User: The target is a Herpetosiphon protein containing a translation elongation factor EFTu/EF1A C-terminal domain: MPIWIHFEFLWIPPHFGGHPNPPFETMMTLISWQKYGDSPNGEGRTIRWIEFDYDETTREGYARCQFLINTPLPQGWLEPGLLLELTFGNNRILAIGKIVEERNR
The starting design is a 66-residue minibinder: MRLSEEELEELLEEERKEFVRRVFRRLFRGVPEEDREELYDFAPKIFLLVTGRADYEAVEELRREN

Modelled complex:
């Protein structure tokens, strides 16, 4: 059974060191938890972008993604309000995110 | 050891603000000098997402640090 994650995000502009391209469908990004990054199992996880809304003007959006690997996460790691960094597996920040409840869309 | 709800909320808020500061510093190191002012103009959006508030005072604190 796939594990879903829902988050609001702010896509970092390229001239601030972000990625040159906007988010796109089927994109895979690494996420890291702000709260749990130094914890056991706190290494990043790869997610695949299934659906998202993104406003190019404000650079704000909402995404519904699936984990690439369906190994269960520790309890509480998908609670709304948790903060995320999104990367392509390097030190460059693509976006920051905040987990939210699934929107009805 | 037990914290009051108020003390816990204050710690969580400070943790969130520290996250924004850490993100900002990582971006700042990668930004060309000519774009740094735009980064300070962008920073309130980061606070807005993370803390729910476009915290201009916190942005001024970041400016003083750098």
Where does it sit?

Expert: Two binder helices lie against the target's strands and loops. On helix 1, Phe19 and Val23 cover a patch around target Leu83 and Ile96, while Arg22 and Arg26 pair with target Glu85. On helix 2, Phe42 nestles among target Leu10, Ile12, Pro13 and Phe16, and Leu49 rests on target Glu8, Phe9 and Ile96 through Lys98. All structures and outcomes here are computed predictions, and real binding may differ.

User: What does D35F/K45P do?

Expert: Predicted affinity is about unchanged, so the starting design remains the incumbent. In helix 2, Phe35 touches target His15 as aspartate does. Pro45 still meets target Leu10 but lacks lysine's hydrogen bond to the target's Thr58 backbone and salt bridge to Glu60. Binder Leu27 also leaves target Ile93. The contacts don't explain why these losses are tolerated.

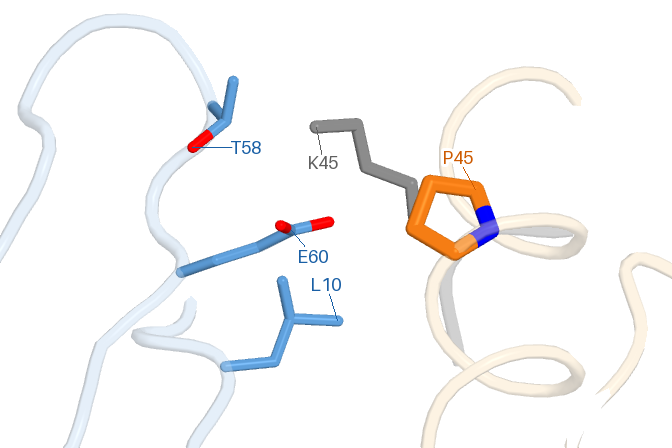
K45P beside target Leu10, Thr58 and Glu60, with the old side chain gray, the new one orange and target residues blue. Throughout, dashed lines are the polar contacts of just the one model drawn; the text goes by what most predictions agree on, which may be fewer bonds.

User: And F19M/I46L?

Expert: This variant is predicted to bind worse. In the incumbent, Phe19 spans target Gln34, Leu83, Glu85 and Ile96, and Ile46 on helix 2 meets target Leu10. The variant cannot be placed reliably. Both replacements are hydrophobic, so shape may matter, but neither can be blamed individually.

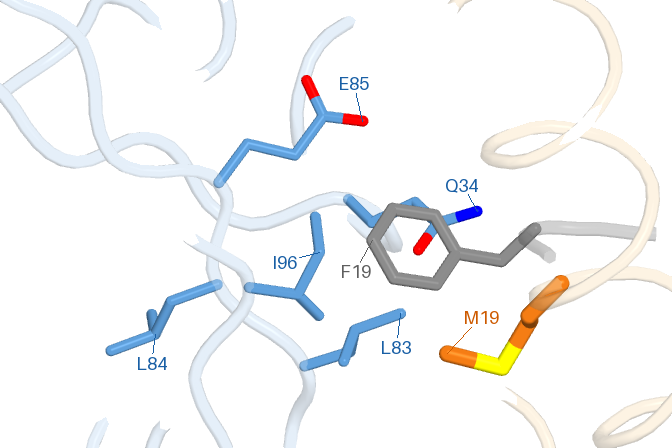
F19M with target Gln34, Leu83, Glu85 and Ile96.

User: What about V23M?

Expert: The modelled interaction gets weaker. Val23 sits against target Ile96, whereas methionine's placement is uncertain. A longer side chain may fit poorly where compact valine meets the strand.

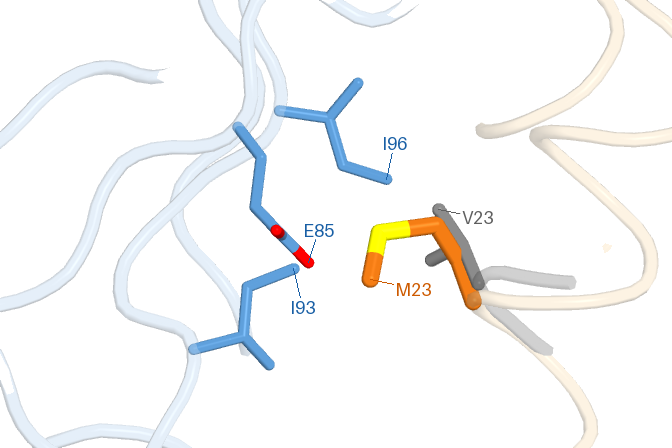
V23M near target Glu85, Ile93 and Ile96.

User: How does V23W/F42I fare?

Expert: Predicted affinity falls sharply, and no dependable binding arrangement emerges. Tryptophan could crowd valine's spot on target Ile96, and isoleucine could underfill the ring's space between target Leu10 and Phe16. Either or both might be responsible.

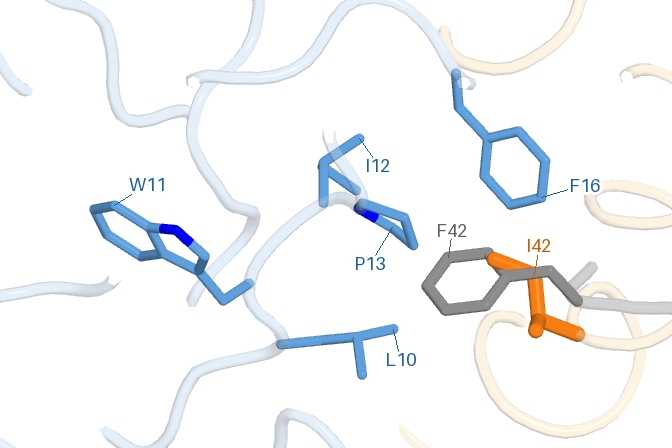
F42I overlaid on the earlier design's pose, with target Leu10, Ile12, Pro13 and Phe16.

User: What happens with R16F?

Expert: It is predicted to bind worse. Arg16 on helix 1 leans on target Leu83 and hydrogen-bonds to the target's Gly81 backbone. Phenylalanine's side chain cannot make that bond, a plausible cost, although its own contacts are unresolved.

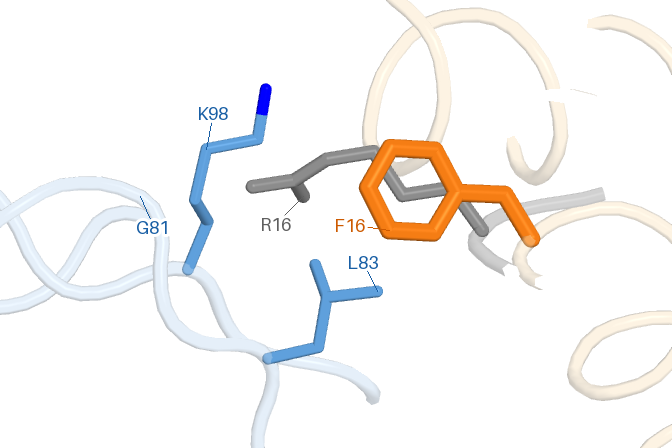
R16F with target Gly81, Leu83 and Lys98.

User: And E38D?

Expert: Predicted affinity rises, making this the incumbent. Glu38 on helix 2 touches target His15 and Phe16 and hydrogen-bonds to the histidine; Asp38 keeps only the Phe16 contact. Aspartate carries the same charge on a shorter chain, which may sit more comfortably beside this loop, but the contacts alone don't explain the gain.

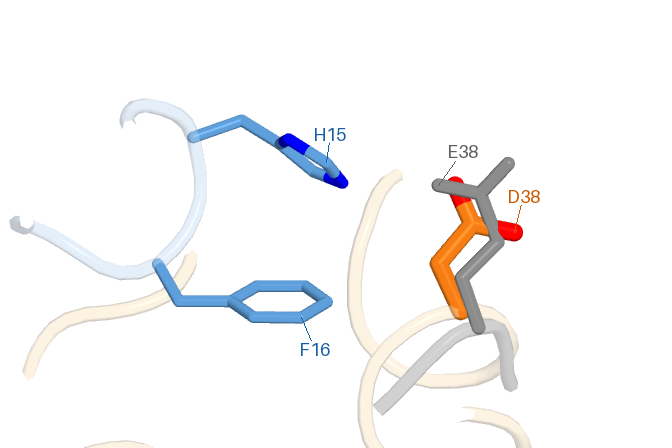
E38D beside target His15 and Phe16.

User: With Asp38 carried forward, what does K45I do?

Expert: The modelled interaction gets much weaker. Lys45 offers a hydrocarbon stem to target Leu10 and a charged tip to target Glu60 and the Thr58 backbone. Isoleucine could supply only the nonpolar contact, and the variant has no trustworthy placement.

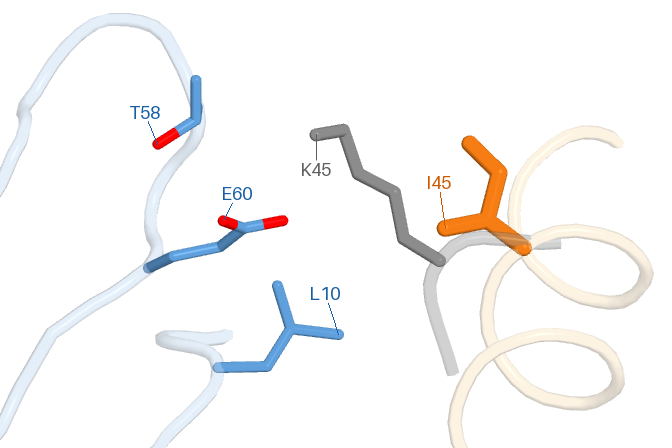
K45I superimposed on the earlier design's pose, with target Leu10, Thr58 and Glu60.

User: And L12E/K45L?

Expert: This variant is predicted to bind far worse. Position 12 on helix 1 has no consistent target contact with either side chain. Leu45 retains target Leu10 but gives up lysine's hydrogen bond and salt bridge. The Pro45 variant loses those without evident cost, however, so they cannot be the whole explanation, and Glu12 may contribute.

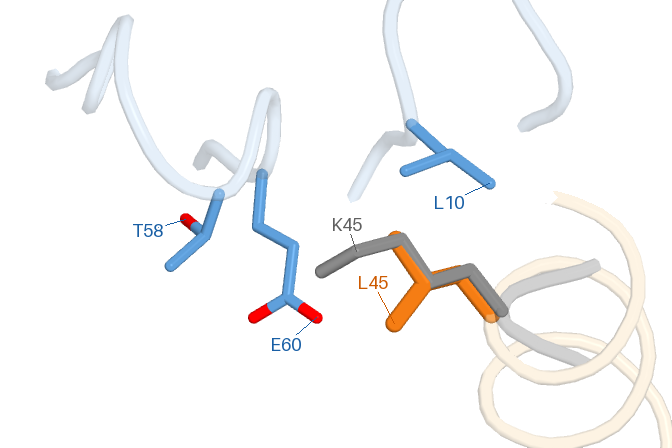
K45L with target Leu10, Thr58 and Glu60.

User: What about D38I?

Expert: Predicted affinity falls steeply. Asp38 rests against target Phe16, but where isoleucine would lie is unclear. A branched, nonpolar side chain may suit this loop edge less than a small acid does.

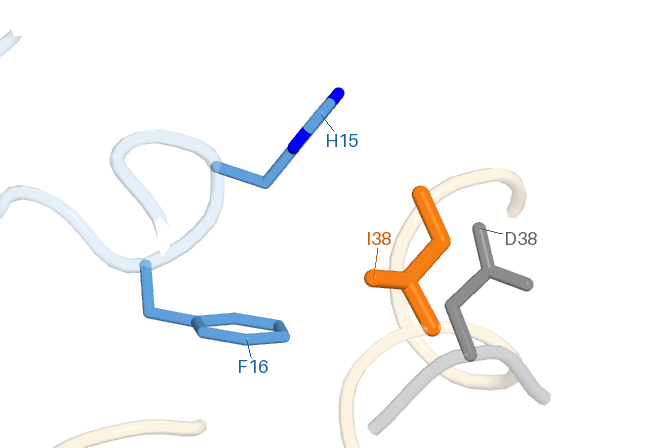
D38I near target His15 and Phe16.

User: And D38M?

Expert: The modelled interaction becomes far weaker. Met38 keeps target Phe16 and adds His15, yet binder Tyr-free position 35 loses its His15 contact and binder Glu15 its hydrogen bond to target Gln34. Together with glutamate and isoleucine, this suggests that position 38 favors a short, polar side chain over added bulk.

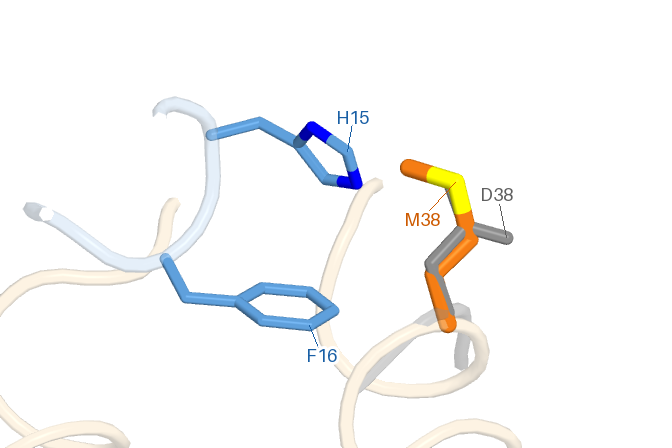
D38M with target His15 and Phe16.

User: What does F42R do?

Expert: It is predicted to bind much worse, with no reliable docking geometry. Phe42 lies among target Leu10, Ile12, Pro13 and Phe16, all nonpolar. Arginine would probably sacrifice the ring's fit and bring a charge that is costly to bury.

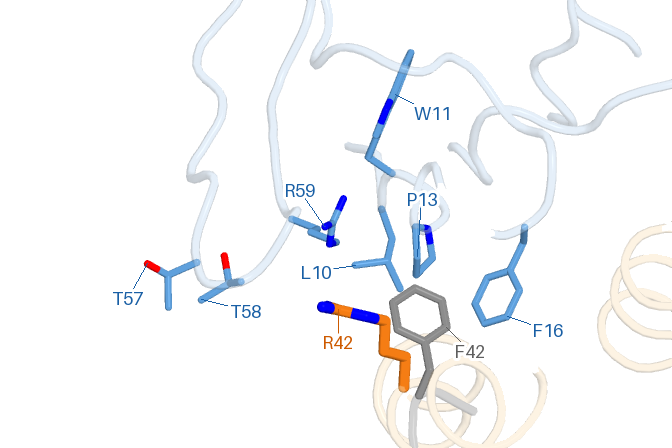
F42R with target Leu10, Pro13, Phe16 and Arg59.

User: How about L48K?

Expert: The modelled interaction gets stronger, and Lys48 joins Asp38 in the incumbent. Leu48 on helix 2 only grazes target Glu60, whereas lysine forms a salt bridge with it. Binder Lys45 gives up its own bridge to that glutamate, and binder Glu15 its hydrogen bond to target Gln34. Position 48 may be the better place from which to pair with this acid.

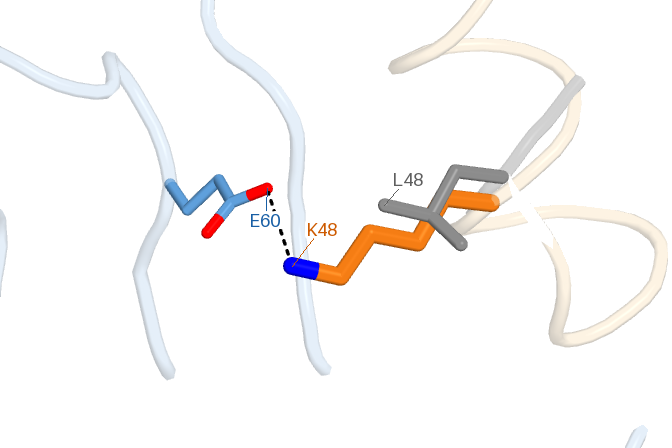
L48K beside target Glu60.

User: What happens with F42L/V50W?

Expert: Predicted affinity falls a long way, and the new contacts cannot be assigned. Leucine may cover the target's Leu10 and Phe16 patch less fully than phenylalanine, while tryptophan may be too large where Val50 on helix 2 meets target Leu83. Their effects cannot be separated.

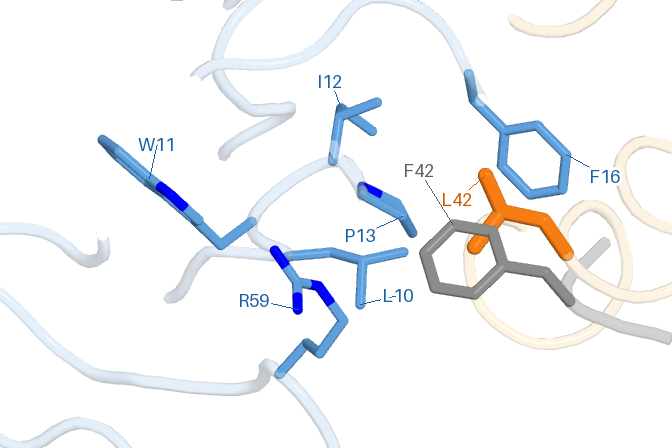
F42L with target Leu10, Ile12, Pro13 and Phe16.

User: And V50K?

Expert: The variant is predicted to bind far worse. Valine's hydrophobic contact with target Leu83 gives way to an uncertain arrangement. A long, charged side chain seems poorly matched to that spot.

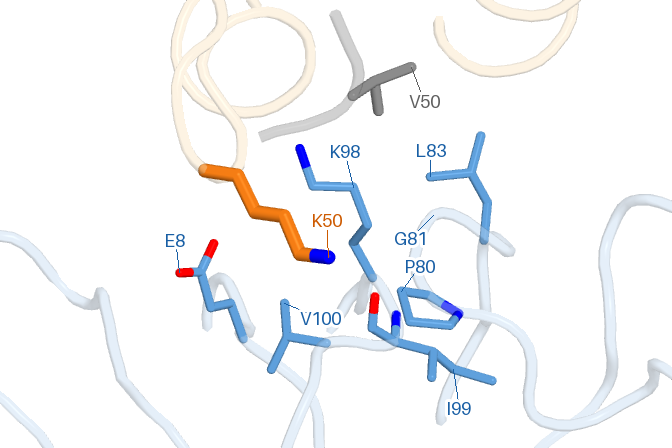
V50K overlaid on the earlier design's pose, with target Glu8, Leu83 and Lys98.

User: What does V31L/D35Y do?

Expert: Predicted affinity rises, so both substitutions enter the incumbent. The partners stay the same: position 31, in the binder's connecting loop, touches target Phe16, and position 35 touches target His15. The larger leucine and aromatic tyrosine may cover those rings more fully, though neither earns the credit alone.

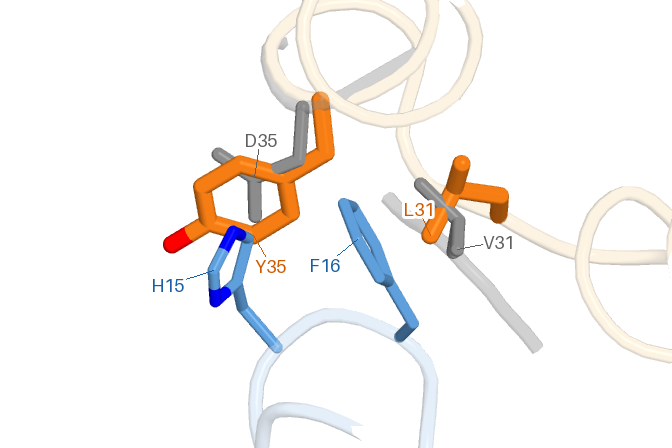
V31L/D35Y beside target His15 and Phe16.

User: How does V50I fare?

Expert: The modelled interaction gets much weaker. Isoleucine touches target Leu83 just as valine does, but binder Phe19 loses target Ile96. Even one extra carbon may disturb the neighboring packing, consistent with the larger lysine and tryptophan variants.

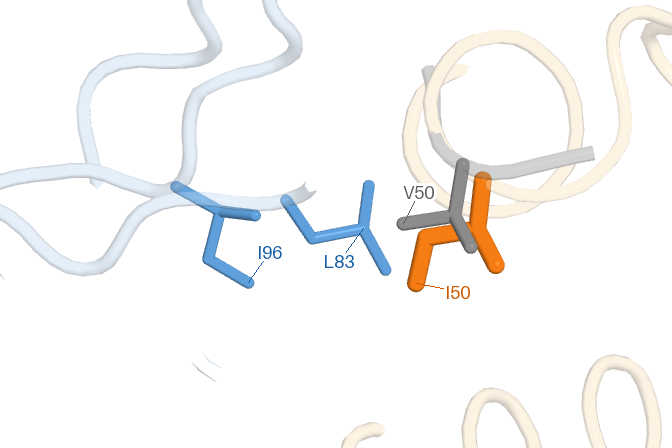
V50I with target Leu83 and Ile96.

User: And E14R?

Expert: Predicted affinity holds roughly steady, and the incumbent keeps Glu14. Neither side chain at this helix 1 position consistently reaches the target, which probably explains why reversing the charge matters little.

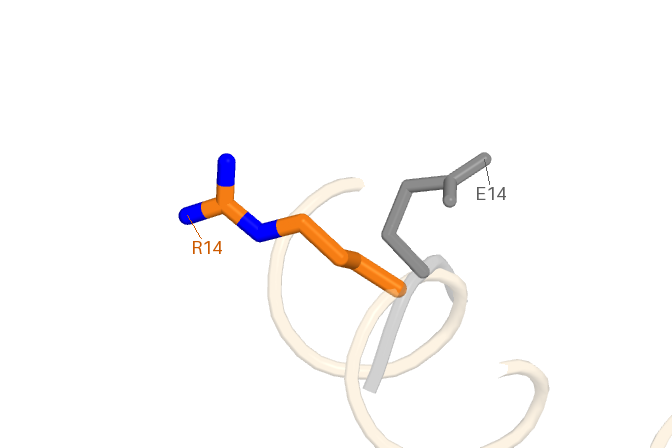
E14R, with no target residue close enough to draw.

User: What about R26L?

Expert: It is predicted to bind much worse. Arg26 engages the target through a salt bridge to Glu85, a hydrogen bond to the Asn91 backbone and packing against Ile93. Leucine's side chain can make neither polar interaction, a likely cause, although the variant's placement is unresolved.

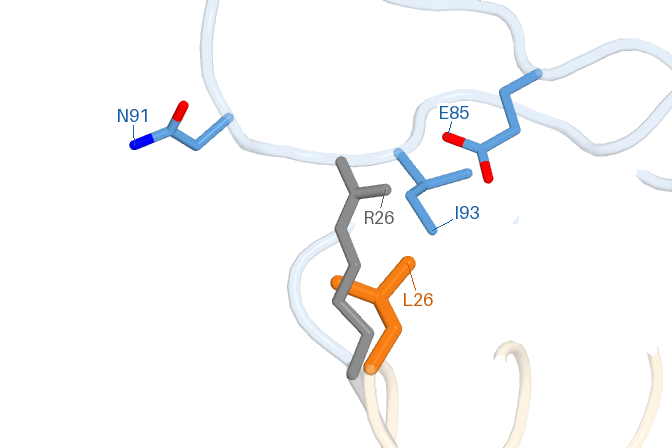
R26L superimposed on the earlier design's pose, with target Glu85, Asn91 and Ile93.

User: And F19V?

Expert: Predicted affinity falls sharply. Val19 retains target Gln34 but loses phenylalanine's contacts with target Leu83, Glu85 and Ile96. It appears too short to span this strand surface.

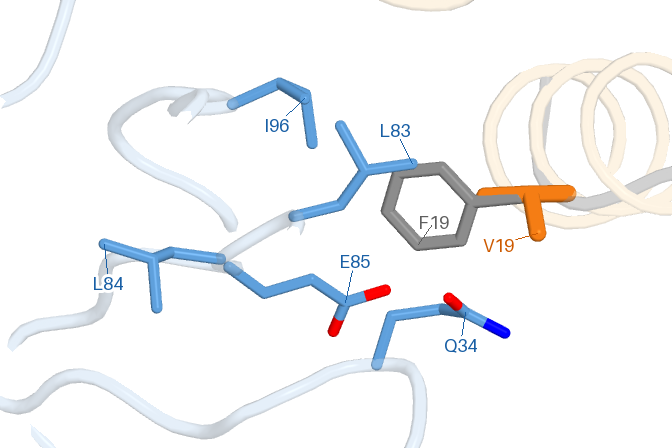
F19V with target Gln34, Leu83, Glu85 and Ile96.

User: Which design comes out best overall?

Expert: The V31L/D35Y/E38D/L48K variant, which has a confidently modelled interface and is predicted to bind far better than the start.
Its sequence is: MRLSEEELEELLEEERKEFVRRVFRRLFRGLPEEYREDLYDFAPKIFKLVTGRADYEAVEELRREN

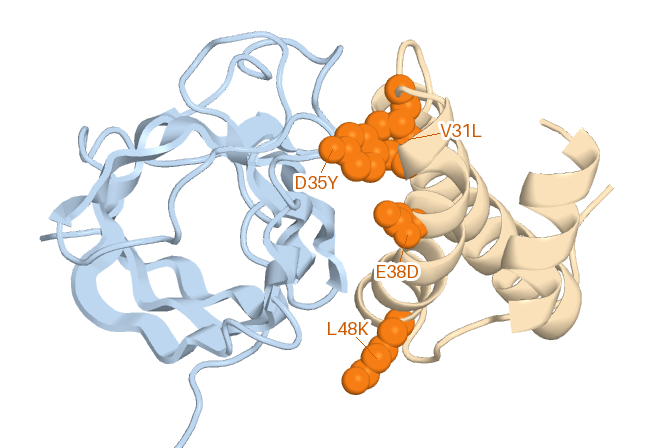
The final complex, with the target pale blue, the binder pale orange and the V31L/D35Y/E38D/L48K side chains as orange spheres.

User: What does this target want from a binder?

Expert: The predictions favor a closely fitted hydrophobic center: binder Phe19 and Phe42 over the target's two nonpolar patches, with compact valines at 23 and 50. Binder Leu27, Leu39, Ile46 and Leu49 add packing, though none is varied alone. Beside the target's His15 and Phe16 loop, they favor short Asp38 and the Leu31 and Tyr35 pair.

Positive side chains meet the target's acids, binder Arg22 and Arg26 at target Glu85 and binder Lys48 at target Glu60, while binder Lys45 reaches the target's Thr58 backbone. The predictions argue against shrinking or charging the central aromatics, enlarging the valines, putting bulky hydrophobic residues at 38, or replacing Arg26 or Lys45 with branched nonpolar ones.